The starting design is an 88-residue helical minibinder that lays its second helix across the target, acetone carboxylase from Actinomycetes (possibly a single domain of it).

Target sequence: MSELQCSRAGCRSAASKQVVWRNPRIHSADREKIWLACDEHVEFLHDYLSDRDFPVTVRDGVPS

Starting binder: GKPPPAIAAAEEKLWRILLKYLKKGELDEDDADKVEDEFMKEVQKIEDEVAKDPEIKKKVKKIMKKLLDKFIKLIIKIIKKKKKKKKN

The two are predicted to dock like this:
Amino acid sequence: MSELQCSRAGCRSAASKQVVWRNPRIHSADREKIWLACDEHVEFLHDYLSDRDFPVTVRDGVPS
Amino acid sequence: GKPPPAIAAAEEKLWRILLKYLKKGELDEDDADKVEDEFMKEVQKIEDEVAKDPEIKKKVKKIMKKLLDKFIKLIIKIIKKKKKKKKN
Repeated sequence: MSELQCSRAGCRSAASKQVVWRNPRIHSADREKIWLACDEHVEFLHDYLSDRDFPVTVRDGVPS
Repeated sequence: GKPPPAIAAAEEKLWRILLKYLKKGELDEDDADKVEDEFMKEVQKIEDEVAKDPEIKKKVKKIMKKLLDKFIKLIIKIIKKKKKKKKN
């Protein structure tokens, strides 16, 4: 549980969502990156990536 | 005019992150993912540090987007050199 921390700078909360994104300049379409997010910061992290024109979506839950 | 001290130091901080991974060996795609994540976390910290005035925060975000893009392009160049060597 505590291993899966929110990726927001300064946050130590347990993650509850996955911000799934990729940098198409580095990776092909079949490789995805995951930023873990708590409920408080999922929108921030999504918008952070979206503002930088990365393809990004949100999945509920964390990897088991 | 000159950028705020946090921005003036930001390029050095991003170089330190990149050099940390280069000293361990050549960057692969997994290393590039980690470097990219560290860059973005450092950029978040810098933006948070200057965030007291919304207008200053907006200007800093624009500058940091450009700086981040510069370093991402550099990562891409390094990885392309590694892929070229692997083909040989």

All structures and effects here are computed predictions, and none comes from measurement.

On binder helix 2, E29, D30, D33, E36 and D37 face the target's positively charged R31 and K33. Binder M40 rests among the target's aromatic W21, W35, Y48 and F54, while binder Q44 and D48 reach target R8. Helix 3 lies against target R25, I26 and R52. Each step mutates the best design so far and is compared with it.

## Step 1: W15→Y, I76→K

Should I expect W15→Y with I76→K to boost binding?

Prediction: Yes, a boost is likely. Binder I76 lies against target R25 and I26, whereas lysine only grazes R25. Position 15, on helix 1, has no steady contact before or after. Binder Q44 gains hydrogen bonds to target S7 and Y48, but neither mutation can be credited alone. Both carry forward.

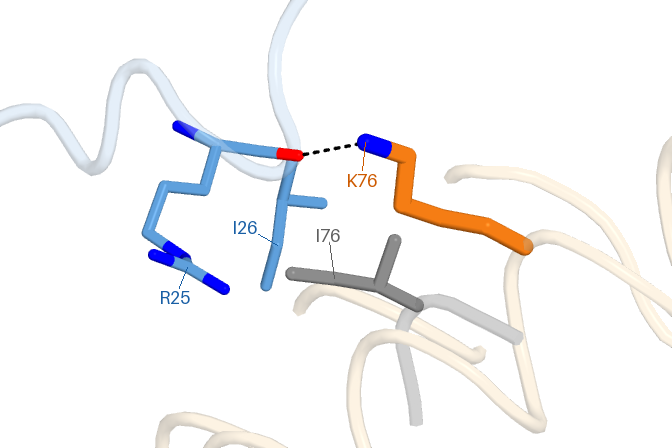
I76→K beside target R25 and I26, with the old side chain gray, the new one orange and target residues blue. Here and below, any dashes link polar atoms that lie close in one sampled model; only those that persist from model to model count as bonds in the text.

## Step 2: E29→D, K41→L

Suppose someone swaps in E29→D and K41→L. Is that an upgrade for binding?

Prediction: No, more of a wash. The shorter acid loses a marginal contact with target R31, and position 41 trades target W35 for A9. Neither mutation is kept.

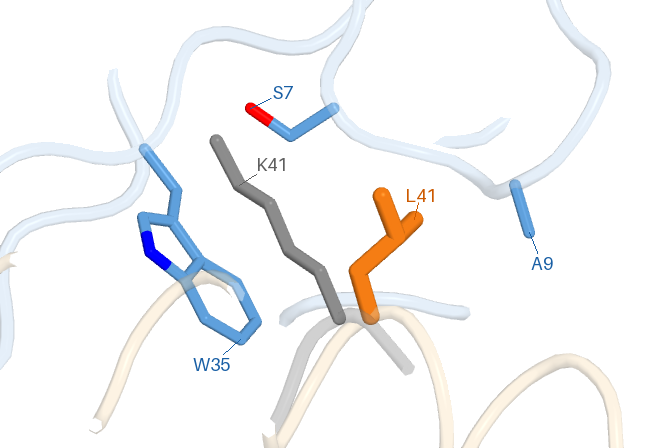
K41→L with target S7, A9 and W35.

## Step 3: E36→Q, K41→E

Where does the variant with E36→Q and K41→E stand against the best design so far?

Prediction: Far behind. Glutamine keeps the hydrogen bond to target N23 but, being neutral, loses the salt bridge to target K33. Position 41 lets go of target W35. Either loss may contribute.

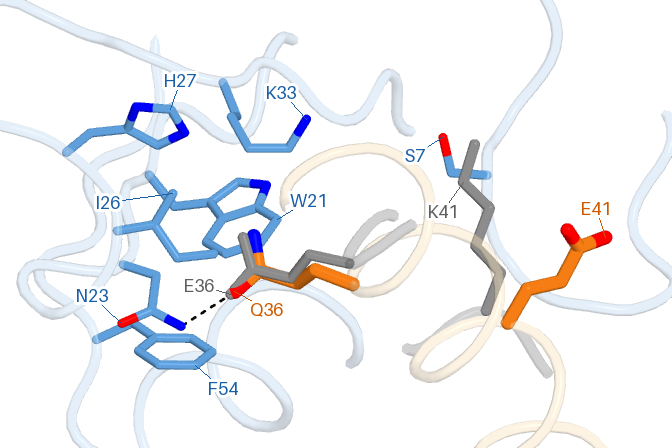
E36→Q and K41→E with target S7, W21, N23 and K33.

## Step 4: E36→N, M40→H, K76→L

Would E36→N, M40→H and K76→L help or hurt the interaction?

Prediction: Hurt. Asparagine gives up the salt bridge to target K33. Histidine stays among the aromatic rings and hydrogen-bonds to target Y48, while leucine, like lysine, only brushes target R25. The lost charge pair is a plausible cause.

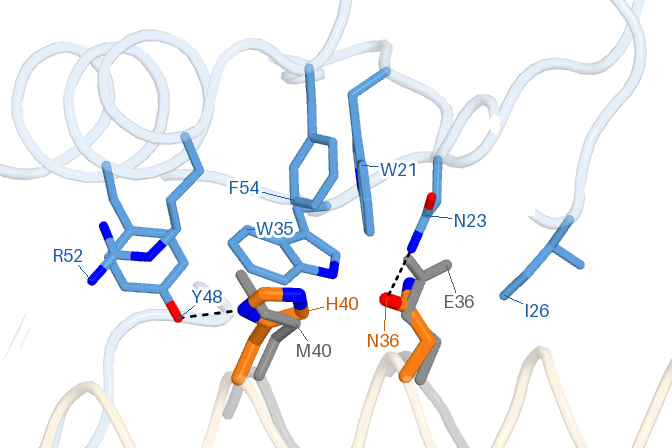
M40→H and E36→N with target N23, W35, Y48 and F54.

## Step 5: K2→P, M40→H, K76→L

Does binding rise after K2→P, M40→H and K76→L?

Prediction: Yes, it rises. Histidine bonds to target Y48 through its side chain, where methionine uses its backbone, and leucine finds a nonpolar partner in target I26. Loop position 2 stays out of contact. The contrast with step 4 suggests that keeping binder E36 matters, though proline may contribute too. All three mutations carry forward.

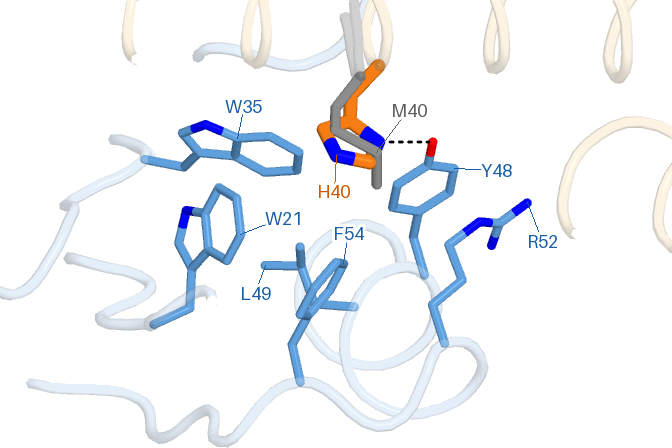
M40→H among target W35, Y48 and F54.

## Step 6: K52→A

Suppose K52→A is present. Does this become a poorer binder?

Prediction: No, about as good as before. This helix 2 position has no steady target contact with either side chain, which probably explains the indifference. Lysine stays.

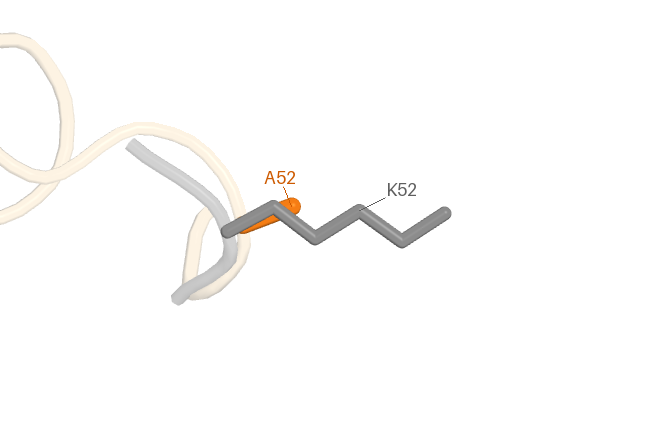
K52→A, with no target residue near enough to draw.

## Step 7: L19→D

Should I expect L19→D to boost binding?

Prediction: Yes, expect a boost. Leucine on helix 1 makes no lasting contact, and aspartate only skims target R25 and I26. Elsewhere, binder G1 reaches target D51, and binder P3 and E11 meet target R52. An acid near the target's R25 may favor a pose that engages the binder's N-terminal region. The mutation carries forward.

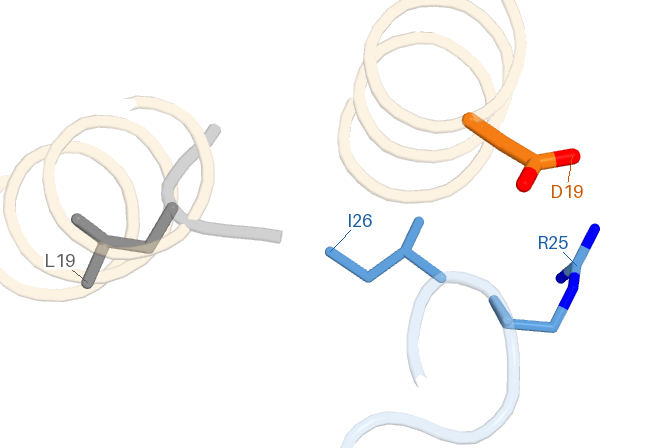
L19→D near target R25 and I26, with the old binder laid onto the new pose.

## Step 8: H40→M

Suppose someone swaps in H40→M. Is that an upgrade?

Prediction: No, a downgrade. Methionine still lies against target W35 and Y48, but a backbone hydrogen bond to Y48 replaces the side-chain one, and binder V43 loses that ring. This isolated change suggests that histidine's mix of flat ring and polar nitrogen suits the site. Histidine stays.

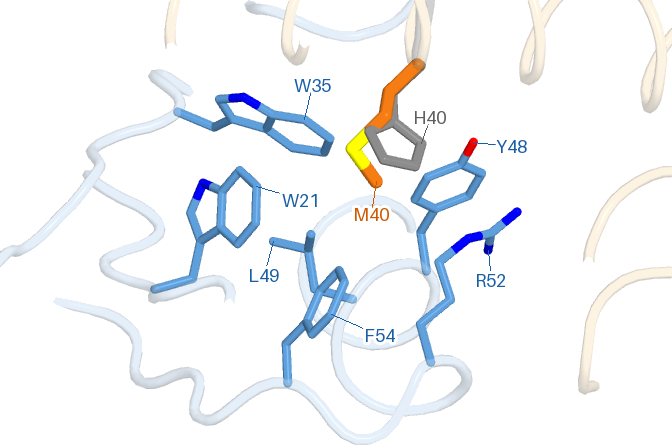
H40→M with target W35 and Y48.

## Step 9: E36→A, Q44→E

Where does the variant with E36→A and Q44→E stand in binding?

Prediction: Behind the best design so far. Alanine abandons target W21, N23 and K33. Glutamate at 44 keeps glutamine's partners and turns the hydrogen bond with target R8 into a salt bridge, so position 36 seems the likelier culprit.

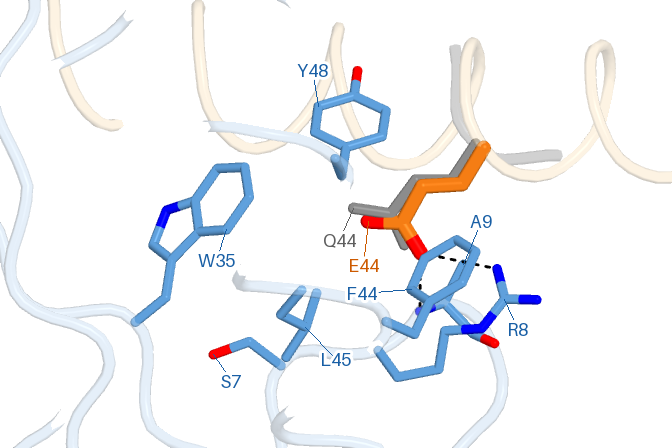
Q44→E with target R8, A9, F44 and Y48.

## Step 10: D37→E, V43→F

Would D37→E with V43→F help or hurt the interaction?

Prediction: Hurt, badly. Despite keeping its charge, the longer acid loses the salt bridge to target K33 and the hydrogen bond to target W35. Phenylalanine only grazes target Y48, against which valine nestles. Either larger side chain may fit poorly.

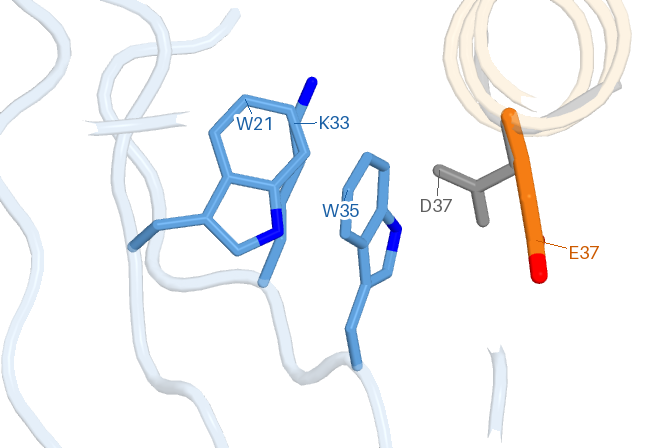
D37→E with target W21, K33 and W35.

## Step 11: E11→A, K83→R

Does binding rise after E11→A and K83→R?

Prediction: No, it falls sharply. Alanine removes helix 1's salt bridge to target R52, the pose shifts, and binder G1 and P3 lose their contacts. Position 83, on helix 3, is out of contact either way, which points toward E11→A.

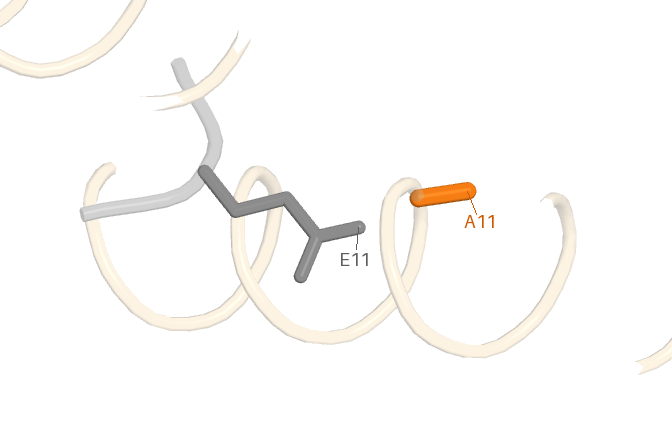
E11→A, with the old binder laid onto the new pose and no target residue near enough to draw.

## Step 12: D33→P, E36→L

Suppose D33→P and E36→L are present. Does this become a poorer binder?

Prediction: Yes, a far poorer one. Both original acids pair with target K33, and the variant has no reliable pose from which to read new contacts. Lost charge and proline's tendency to break helices are possible reasons.

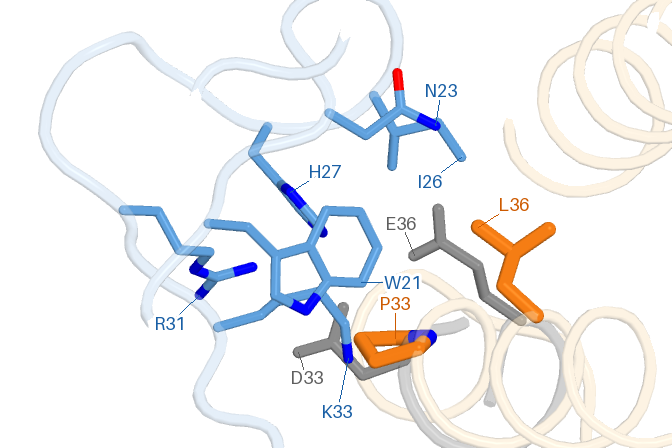
E36→L and D33→P with target N23, H27, R31 and K33.

## Step 13: D19→N, L22→E

Should I expect D19→N with L22→E to boost binding?

Prediction: No, expect no real change. Position 19 remains at the fringe. Position 22 trades a glancing contact with target I26 for a salt bridge to target R31, but binder D30 loses its own bridge there, perhaps cancelling the gain. Neither mutation is kept.

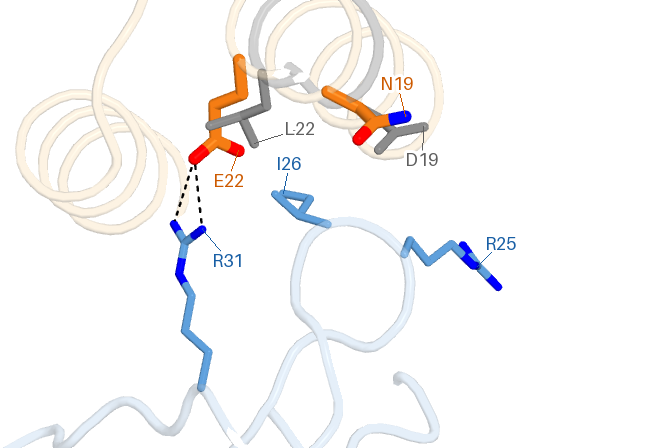
D19→N and L22→E with target R25, I26 and R31.

## Step 14: D33→F

Suppose someone swaps in D33→F. Is that an upgrade?

Prediction: No, a large downgrade. Aspartate hydrogen-bonds to target H27 and pairs with target R31 and K33. Phenylalanine leans on H27 and R31, but its uncharged ring apparently cannot compensate. Binder G1, P3 and E11 also lose contacts.

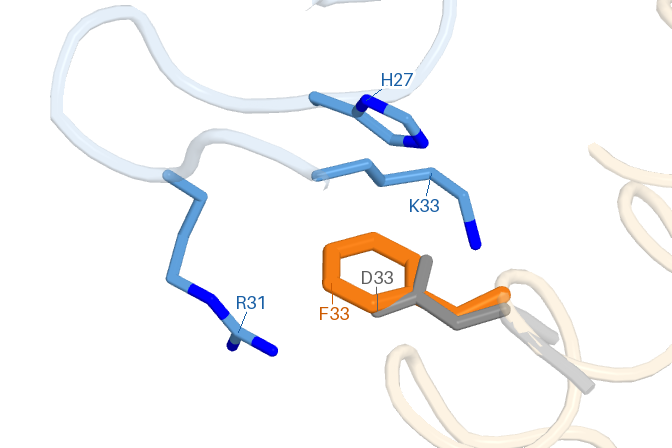
D33→F with target H27, R31 and K33.

## Step 15: D33→Y

Where does the D33→Y variant stand against the best design so far?

Prediction: Far behind. Tyrosine makes the same contacts as phenylalanine, its hydroxyl rescues none of aspartate's side-chain bonds, and the pose shifts. Bulk seems unwelcome at this polar site.

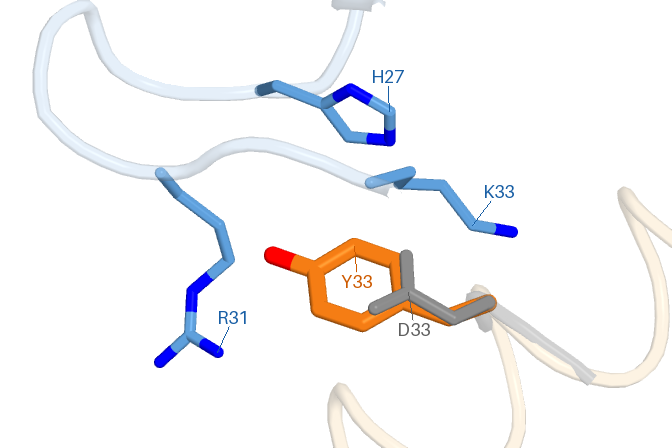
D33→Y with target H27, R31 and K33.

## Step 16: L22→W, K41→I, V43→M

Would L22→W, K41→I and V43→M help or hurt the interaction?

Prediction: Hurt, by a wide margin. Tryptophan loses a faint contact with target I26, isoleucine settles against target A9, and methionine keeps valine's partner, target Y48. The pose shifts and N-terminal contacts vanish, but these modest local changes do not explain why.

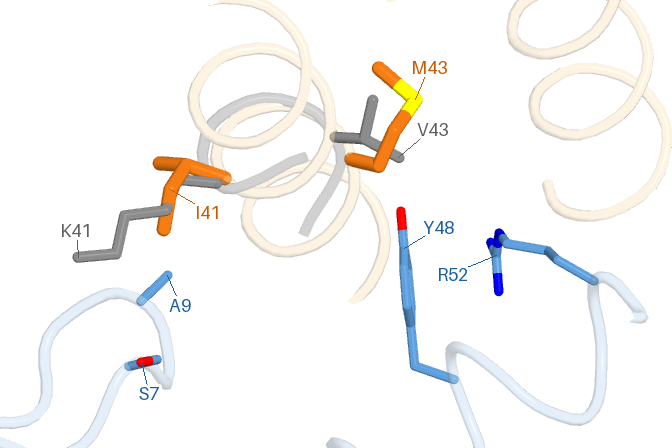
K41→I and V43→M with target S7, A9, Y48 and R52.

## Step 17: D33→G, D37→R, D48→E

Does binding rise after D33→G, D37→R and D48→E?

Prediction: No, it stays flat. Glycine loses all of aspartate's contacts, arginine leaves target K33 and W35 for target S7, and glutamate keeps the bridge to target R8. Binder D19 newly bonds to the backbone of target H27. The new bonds may compensate, though the contacts do not fully explain such tolerance. None of these mutations is kept.

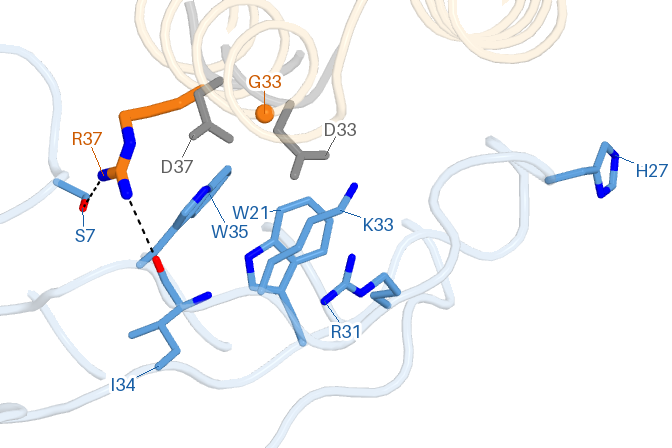
D37→R and D33→G with target S7, H27, R31, K33 and W35.

## Step 18: D30→L

Suppose D30→L is present. Does this become a poorer binder?

Prediction: Yes, a much poorer one. The salt bridge to target R31 gives way to a passing touch, and binder G1, P3 and E11 lose contacts. The charge pair may help hold the whole pose.

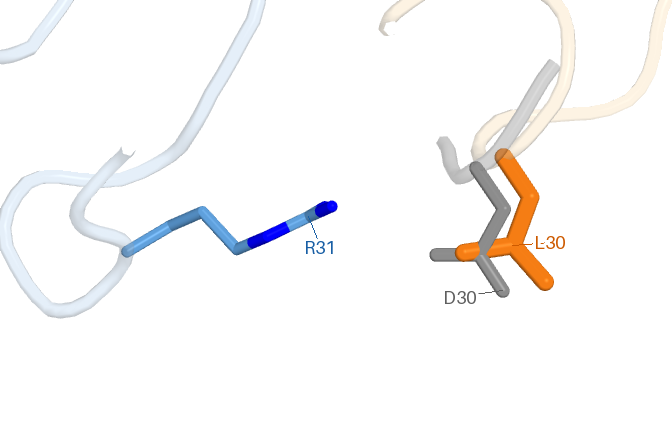
D30→L beside target R31.

## Step 19: E36→F

Should I expect E36→F to boost binding?

Prediction: No, expect a decline. Phenylalanine nestles among target W21, W35 and F54 but forfeits glutamate's bonds to target N23 and K33. Extra aromatic contact apparently does not repay that loss.

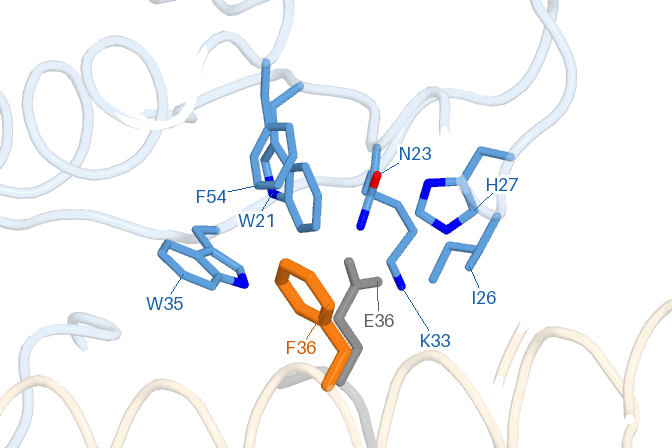
E36→F with target W21, N23, K33, W35 and F54.

## What the target wants

The best design overall comes from step 7 and is predicted to bind far better than the start. It carries K2→P, W15→Y, L19→D, M40→H and I76→L.

Final binder: GPPPPAIAAAEEKLYRILDKYLKKGELDEDDADKVEDEFHKEVQKIEDEVAKDPEIKKKVKKIMKKLLDKFIKLILKIIKKKKKKKKN

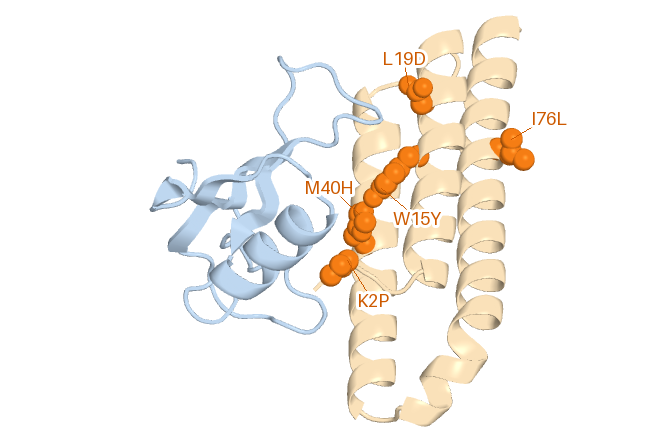
The final complex, with the target pale blue, the binder pale orange and side chains that differ from the start as orange spheres.

The predictions favor an acidic face on binder helix 2, with D30, D33, E36 and D37 meeting target R31 and K33. They prefer histidine to methionine at 40, against target W35 and Y48. Nearby, the favored design keeps a compact V43 on target Y48, polar Q44 and acidic D48 at target R8, and acidic E47 at target R52. On helix 1, the predictions appear to favor an acid at 11 for target R52 and a small polar residue at 19 near target R25.

They disfavor leucine at binder position 30 and aromatic rings at 33 or 36. Every variant that replaces E36 fares worse, as do both that enlarge V43, although most of these carry other mutations. The acids at 33 and 37 are dispensable in one combination, without any gain. Overall, the predictions favor keeping the charge pairs over trading them for nonpolar bulk.